The target is single-stranded DNA-binding protein.

Target sequence: MNETMVCVVGNVATQPVCRELSTGSSARFRLAVTSRYWDREKNEWTDGHTNFFTVWARRTLAANVASSVSLGDPVVVQGRLKVRTEQRDGQSWASADVDAVAIGHDLSRGTSAFRRTPRGEAPGADRSPSQPEPAWETPPPGERLDPASELRPEPAGVT

Starting binder sequence: SSEGEERAIMARLLRVLPAANRYMLRLLRQGISISETEAAIKRFLRERGAPFRKVFVRPSYDDHGRDMDEIAVLN

Backbone model:
């Protein structure tokens, strides 16, 4: 539809945390993108302004992020951008959120070990009859962006 | 090796950040400014041998969309 797709390159600025929601796994981290400029007097690259993005990953991507990405890692994030204006204590700030489609290590900054995600076949079962699951409404990929909706902790047994 | 040292350094930062976060929240609850809180968090991390280039205390929100404050680190 009319989605804003972006590719953002930066460093992971908070440790990714994976949570289990009713819609599946979710992981979140802040991405810092620092502009750099050449300082002619010091003959070196110098840090400028830092922009922050909140990166959201869902389902399989969330689990893979939690297993693969840590604080400080250089990453590339492709996804849908949403920008919100927030107010705290009478001051305005912009919140830039990326619903991630793909996340990878920035290989211009280092190496990464790849491991393929296993297929989602049932463990131990050789074959099962193909039966449709009951049809439940699955939330659209952007639902976590509405902080006022269904904000409940999981029932007992979530740890 | 140099890579092994970097991993040990990052692991130390990760071990200390939960305590730093609790300290940040206490200071903010006491009405300490963001910039003063950042300075306090930098000192807290240095005292515990947790490396960083820059530390930010930033408004954010949790997995449920509730407001929170958060420590972001560049190293």
């Amino acid at each position: 539809m009319n989605e804003t797709m972006v590719c953002v390159v930066g460093n992971v600025a908070t440790q990714p945390v994976c949570r289990e929601l009713s819609t599946g796994s979710s992981a979140r981290f802040r991405l810092a993108v620092t502009s750099r400029y050449w300082d002619r007097e010091k003959n070196e690259w110098t840090d400028g302004h830092t922009n922050f993005f909140t990166v959201w990953a869902r389902r399989t991507l969330a689990a893979n992020v939690a297993s693969s990405v840590s604080l400080g890692d250089p990453v590339v994030v492709q996804g849908r951008l949403k920008v919100r204006t927030e107010q705290r204590d009478g001051q305005s700030w912009a919140s830039a959120d990326v619903d991630a489609v793909a996340i990878g290590h920035d290989l211009s900054r280092g190496t990464s070990a790849f491991r393929r995600t296993p297929r989602g076949e049932a463990p131990g079962a050789d074959r099962s009859p193909s039966q449709p699951e009951p049809a439940w409404e699955t939330p659209p990929p952007g639902e976590r962006l509405d902080p006022a909706s269904e904000l409940r902790p999981e029932p007992a047994g979530v740890t | 090796s140099s890579e092994g040292e970097e991993r040990a350094i990052m692991a130390r930062l990760l071990r200390v950040l939960p305590a730093a976060n609790r300290y940040m929240l206490r200071l903010l609850r006491q009405g300490i400014s963001i910039s003063e809180t950042e300075a306090a968090i930098k000192r807290f991390l240095r005292e515990r041998g947790a490396p960083f280039r820059k530390v930010f205390v930033r408004p954010s929100y949790d997995d449920h969309g509730r407001d929170m404050d958060e420590i972001a680190v560049l190293n």

Every structure described here, and every gain, loss or tie, is a computational estimate rather than a measurement.

## Candidate 1: E70D

Glu70, on the binder's second strand, forms salt bridges with target Arg28 and Arg30 and rests against Thr14 and Arg30. In predicted binding, E70D is neither a gain nor a loss, and the starting design remains the parent sequence. Asp70 leaves Thr14 but keeps both salt bridges in a shifted pose, suggesting that charge matters more here than length.

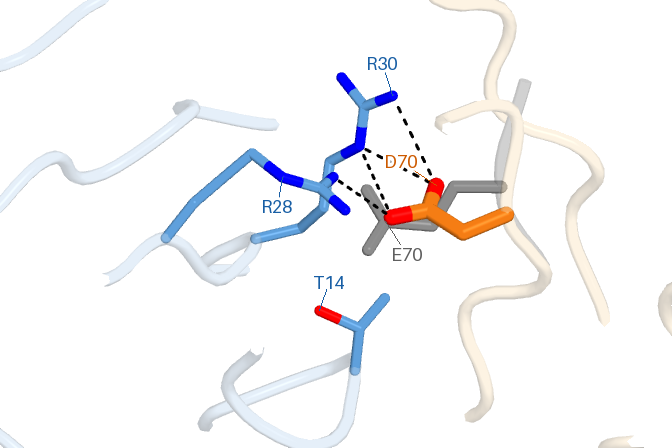
E70D near target Thr14, Arg28 and Arg30, with the old binder overlaid on the new pose (old side chain gray, new orange, target blue). The close-ups each come from a single predicted structure, whose polar contacts are dashed; the discussion ignores those that don't recur across predictions.

## Candidate 2: M10F/R53D/E70Y

Binder Met10, on the first helix, touches target Leu71. Arg53, on the first strand, pairs with target Asp47, and Glu70 with the two arginines. The variant shows a predicted loss of affinity and is dropped. It cannot be placed reliably on the target; removing salt bridges at two sites is a plausible cause, but no single change can be blamed.

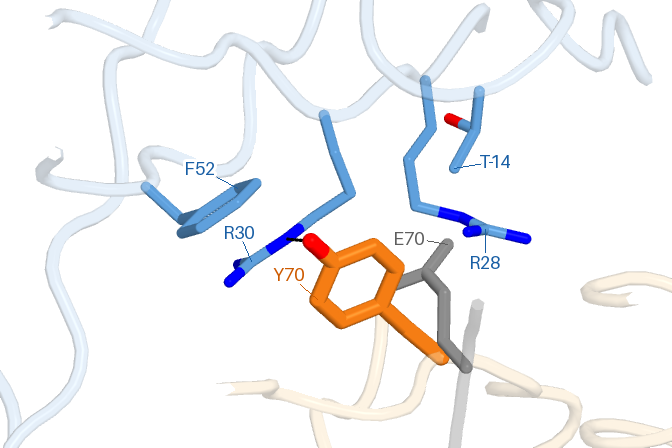
E70Y with target Thr14, Arg28, Arg30 and Phe52.

## Candidate 3: Y61R/D62V/V73S

On the binder's first strand, Tyr61 lies against target Trp56 and hydrogen-bonds to Asp97 and, through its backbone, Arg28. Its neighbor Asp62 grazes Arg28 and Trp56, while second-strand Val73 pairs backbone to backbone with target Ala13. Introduced together, the changes severely compromise predicted affinity and are discarded. No dependable pose emerges, so contacts cannot explain the loss.

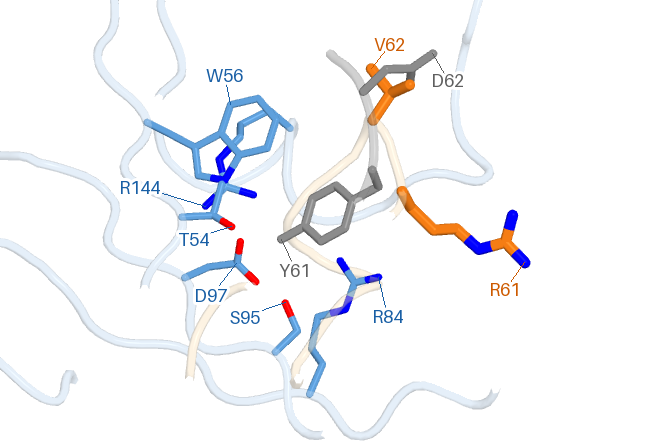
Y61R and D62V, overlaid on the parent's pose, near target Trp56, Arg84 and Asp97.

## Candidate 4: S60A

Ser60, on the binder's first strand, hydrogen-bonds to target Arg28 and Arg30. Versus the parent sequence, S60A is predicted to be about as good a binder, and serine stays. Ala60 only brushes these arginines and target Arg88, so the hydroxyl seems to add little, perhaps because water can take its place.

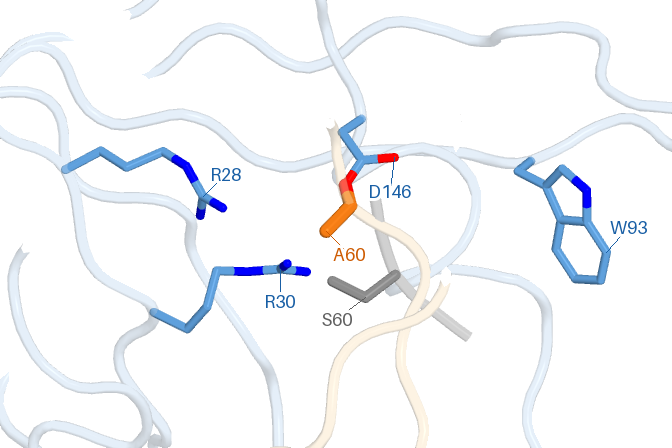
S60A with target Arg28, Arg30 and Trp93.

## Candidate 5: E6Y

Glu6, on the binder's first helix, makes no lasting contact with the target. When E6Y is modeled, the complex is stabilized, and this candidate becomes the parent sequence. Tyr6 lightly touches target Leu71, Gly72 and Asp73. Removing a negative charge near Asp73 may help, as may covering Leu71, but such faint contacts explain the gain only in part.

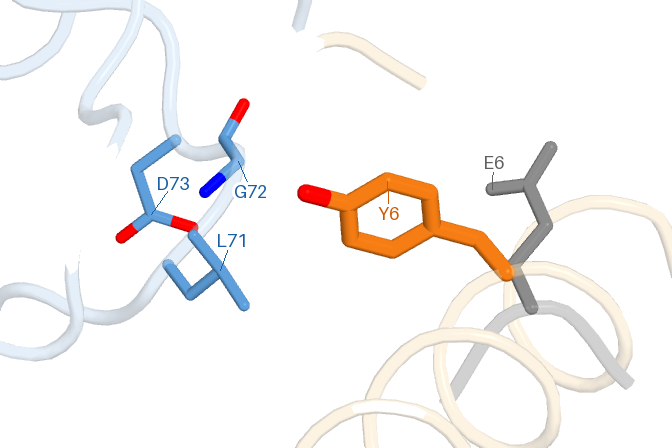
E6Y with target Leu71, Gly72 and Asp73.

## Candidate 6: R58L

Arg58, on the binder's first strand, leans on target Phe52, close to target Arg30. Built from the parent sequence, R58L is predicted to be the stronger binder and is carried forward. The pose adjusts, with Leu58 against both Phe52 and Arg30. Leucine probably relieves repulsion between positive charges while offering a nonpolar surface to the ring and to the arginine's hydrocarbon stem.

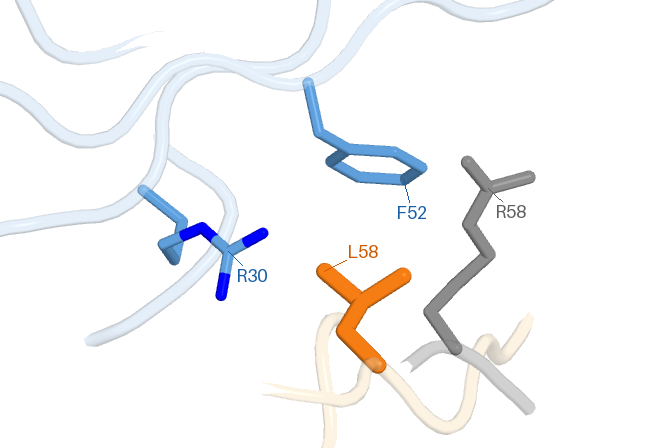
R58L with target Arg30 and Phe52.

## Candidate 7: M68S/D69Y/L74I

All three positions lie on the binder's second strand. Met68 makes a backbone hydrogen bond to target Arg88, Asp69 forms a salt bridge with it, and Leu74 skims target Ala13, Ala32, Thr34 and Thr50. In predicted binding, the combination is a large improvement and becomes the parent sequence.

Ser68 keeps the backbone bond, Tyr69 lies against Arg88 and hydrogen-bonds to target Asp89, and Ile74 settles onto Ala32. As the pose shifts, binder Pro59 and Ser60 also engage Arg88, and Tyr61 hydrogen-bonds to target Glu86. A closer fit along both strands may underlie the gain, though the share of each change is unknown.

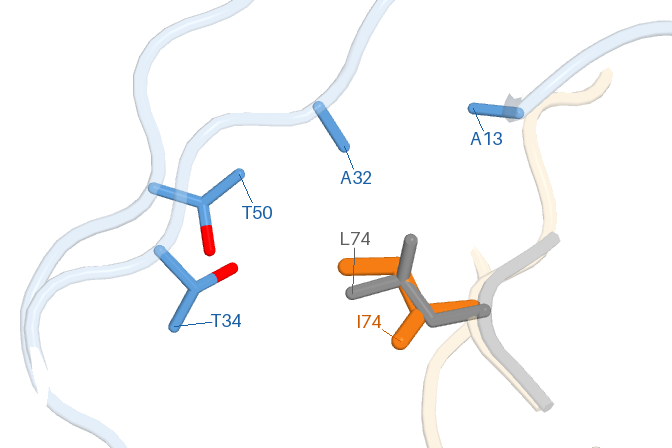
L74I with target Ala13, Ala32, Thr34 and Thr50.

## Candidate 8: E70F

Binder Glu70 still bridges target Arg28 and Arg30. E70F brings a large predicted loss of affinity and is not kept. Phe70 touches target Thr14 and Arg30, but the salt bridges vanish, and in the altered pose binder Leu58 and Pro59 lose their hold on Arg30. Since aspartate is tolerated here, the missing negative charge is the likely cause.

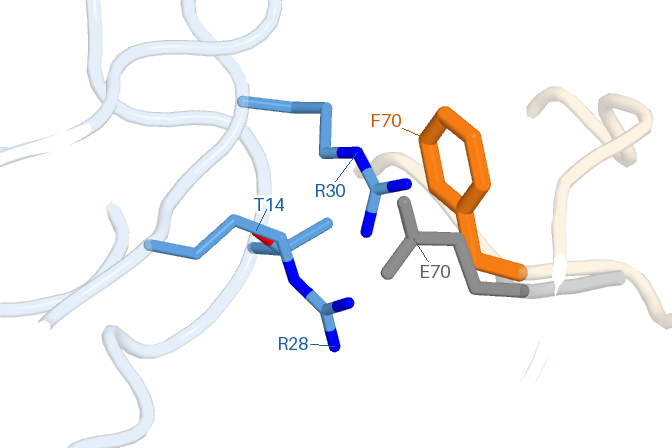
E70F with target Thr14, Arg28 and Arg30.

## Candidate 9: P59Y/S68E/A72W

On the binder's first strand, Pro59 contacts target Arg88 and Trp93 and bonds through its backbone to Arg30. On the second, the Ser68 backbone bonds to Arg88, and Ala72 sits against target Ala13 and Phe52. With these changes introduced, computed affinity is badly compromised, and the parent sequence stands.

Tyr59 has no stable partner, Glu68 pairs with target Arg28, and Trp72 spreads over target Ala13, Thr14, Arg30 and Phe52. The binder shifts, possibly because tryptophan is too bulky, although losing the proline contacts could matter as much.

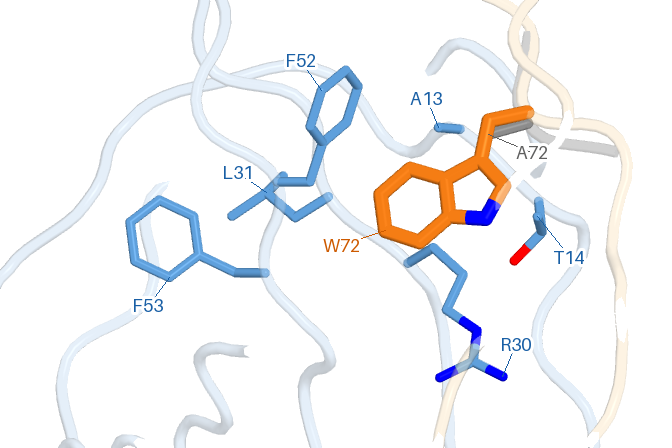
A72W near target Ala13, Thr14, Arg30 and Phe52, with the old binder overlaid on the new pose.

## Candidate 10: L13M/K54N/L58Y

Leu13, on the binder's first helix, touches target Leu71. On the first strand, Lys54 pairs with target Asp47, and Leu58 meets target Arg30 and Phe52. Versus the parent sequence, this candidate is expected to bind far more weakly and is set aside.

Met13 and Tyr58 keep their predecessors' partners, and Tyr58 adds a hydrogen bond to the backbone of target Ala94. However, Asn54 loses the salt bridge, and binder Ala72 leaves target Ala13. Either the lost charge or the larger side chain at 58 could be responsible.

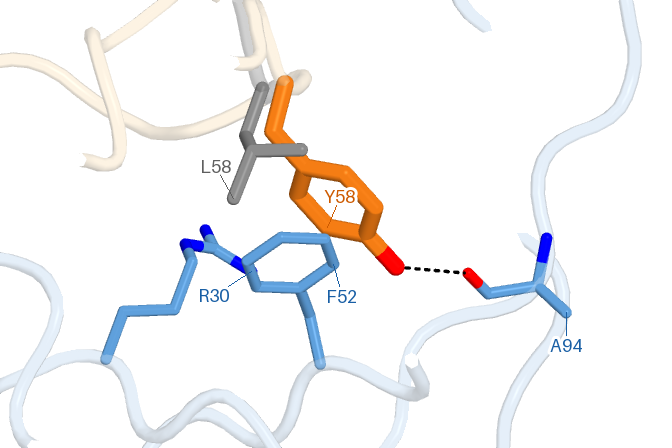
L58Y with target Arg30, Phe52 and Ala94.

## Candidate 11: L14K/V16I/N21T

On the binder's first helix, Leu14 contacts target Gln15 and Leu71, whereas Val16 and Asn21 have no regular partners. When the changes are modeled, the stability of the complex is essentially unaffected, and the parent sequence is retained. Despite a shift in pose, Lys14 reaches the same residues, presumably using its methylene chain in place of leucine. Ile16 and Thr21 remain outside the interface.

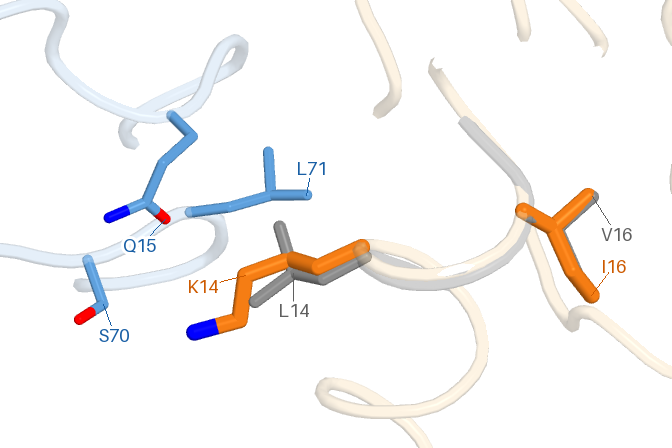
L14K and V16I with target Gln15, Ser70 and Leu71.

## Candidate 12: Y6N/R53S/F56L

Binder Tyr6 grazes target Leu71 and Gly72, Arg53 pairs with target Asp47, and first-strand Phe56 rests on target Phe52. The resulting variant is predicted to be a much weaker binder and is dropped. Asn6 and Ser53 disengage, and although Leu56 still meets Phe52, binder Ala72 no longer does. The lost salt bridge and altered packing may both contribute.

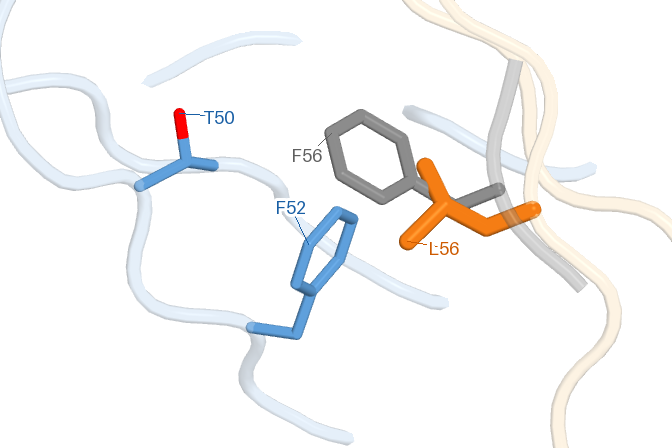
F56L with target Thr50 and Phe52.

## Candidate 13: A72I

Binder Ala72 presents only a methyl side chain where it meets target Ala13 and Phe52. In predicted binding, A72I is a large step backward, and alanine stays. Ile72 keeps both partners and adds target Arg30, but the pose moves. The site probably lacks room for a branched side chain, so the added contact comes at the expense of overall fit.

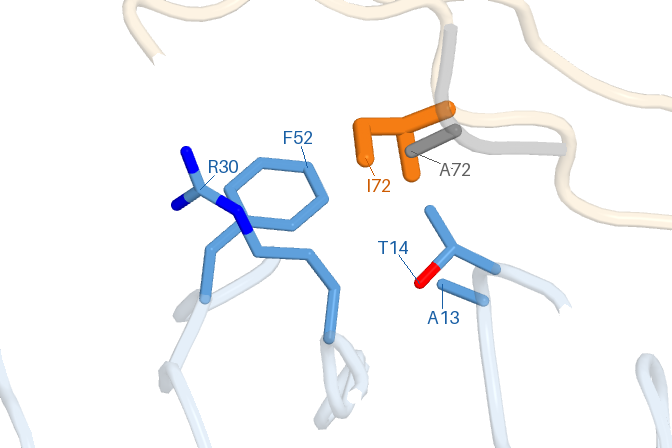
A72I with target Ala13, Thr14, Arg30 and Phe52.

## Candidate 14: K54R/Y69F/A72T

In the parent sequence, Lys54 pairs with target Asp47, Tyr69 engages target Arg88 and Asp89, and Ala72 meets target Ala13 and Phe52. This variant shows a steep predicted loss of affinity and is discarded.

Arg54 trades the salt bridge for a hydrogen bond to target Thr50, Phe69 only skims Asp89, and Thr72 adds contact with target Thr14. Crowding at 72 would agree with A72I, but its effect is not isolated here.

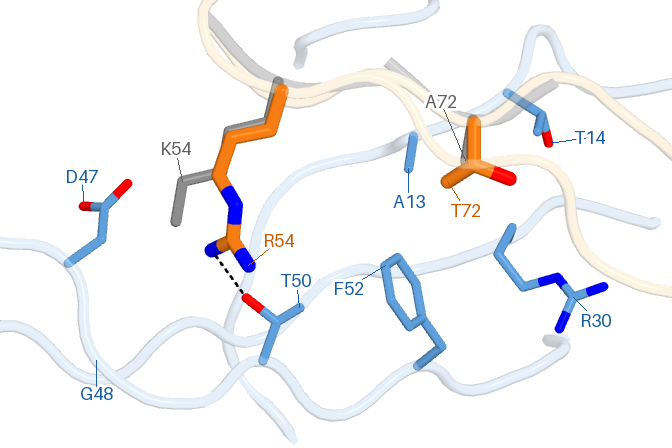
A72T and K54R near target Ala13, Thr14, Asp47, Thr50 and Phe52.

## Candidate 15: Y69N

Binder Tyr69 lies along target Arg88 and hydrogen-bonds to Asp89. Introduced alone, Y69N roughly conserves predicted affinity, and the parent sequence is unchanged. Asn69 scarcely reaches Arg88, and binder Pro59 slips off that residue as the pose shifts. The tyrosine contacts thus appear dispensable and are unlikely by themselves to explain the gain in candidate 7.

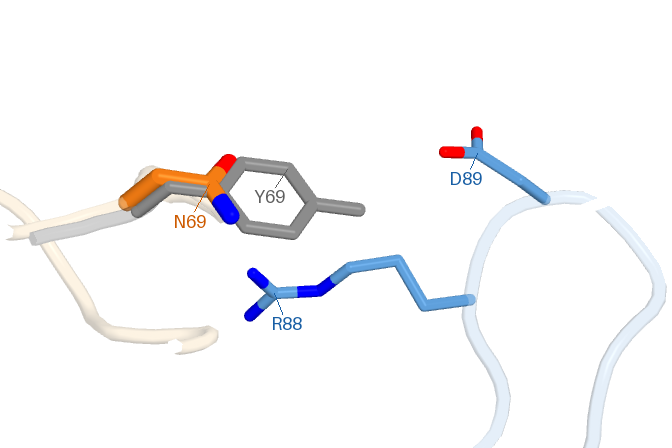
Y69N with target Arg88 and Asp89.

## Candidate 16: L14R/Y61F/D67H

Binder Leu14 touches target Gln15 and Leu71, Tyr61 hydrogen-bonds to target Glu86, and second-strand Asp67 forms a salt bridge with target Arg88. Versus the parent sequence, this candidate is predicted to be the weaker binder and is not adopted.

Arg14 merely brushes Gln15, Phe61 loses its partner, and His67 stays against Arg88 with a hydrogen bond in place of the salt bridge. Weaker attraction to Arg88 and reduced cover of Leu71 are both plausible causes.

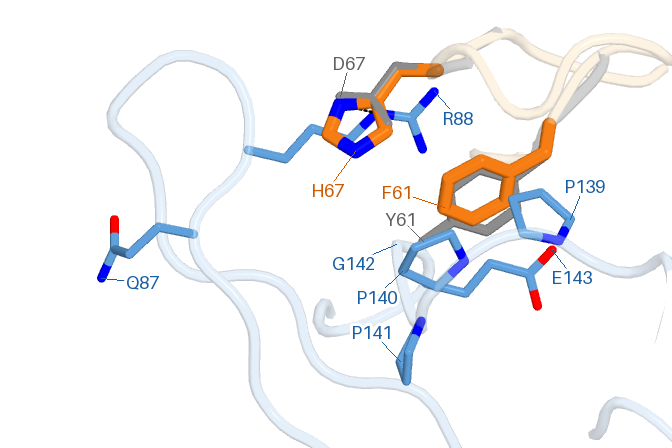
Y61F and D67H near target Gln87 and Arg88, with the old binder overlaid on the new pose.

## Candidate 17: I74Q

Ile74, near the binder's C-terminus, rests on target Ala32. When I74Q is modeled, the complex is destabilized, so isoleucine is kept. Gln74 hydrogen-bonds to target Thr34 but gives up Ala32, and binder Ala72 parts from target Phe52 amid other rearrangements. A polar bond, formed in competition with water, apparently does not repay the lost nonpolar packing.

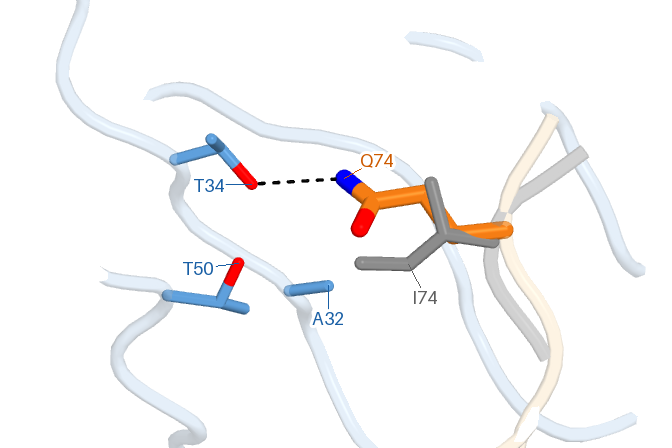
I74Q with target Ala32, Thr34 and Thr50.

## Candidate 18: Y61T

Binder Tyr61 hydrogen-bonds to target Glu86. Built from the parent sequence, Y61T is predicted to be neither clearly stronger nor weaker, and it is not carried forward. In a shifted pose, Thr61 makes only a glancing contact with target Arg88, which suggests that neither the ring nor the bond to Glu86 is essential.

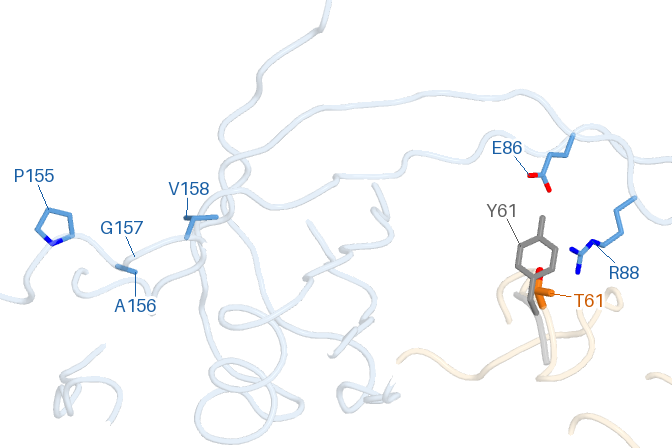
Y61T near target Glu86 and Arg88.

## The final design and the target's preferences

The best design overall is candidate 7, which carries E6Y/R58L/M68S/D69Y/L74I and is predicted to bind far better than the start.

Final binder sequence: SSEGEYRAIMARLLRVLPAANRYMLRLLRQGISISETEAAIKRFLRERGAPFRKVFVLPSYDDHGRDSYEIAVIN

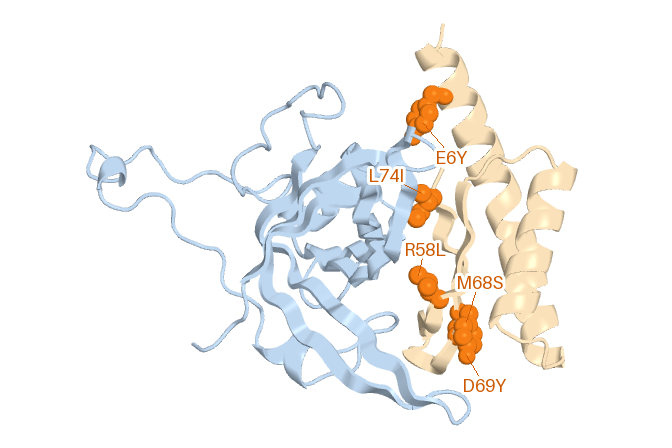
The whole final complex, with the target pale blue, the binder pale orange and side chains that differ from the start as orange spheres.

The predictions favor a close nonpolar fit around target Phe52, supplied by binder Phe56, Leu58 and Ala72, beside the backbone pairing of Val73 with target Ala13. Leucine does better than arginine at 58, and isoleucine better than glutamine at 74. On the binder's helix, Met10, Leu13 and Leu14 cover target Leu71, with tyrosine preferred to glutamate at 6.

Around this core, the predictions favor complementary charge, most clearly an acidic residue at binder position 70 facing target Arg28 and Arg30. Basic residues at 53 and 54 for target Asp47, and an acid at 67 for target Arg88, also appear useful, though that evidence comes from combined changes. Binder positions 14, 60, 61 and 69 each tolerate at least one alternative. The changes to avoid are added bulk at 72, an aromatic ring in place of the acid at 70, a positive charge at 58 and a polar side chain at 74.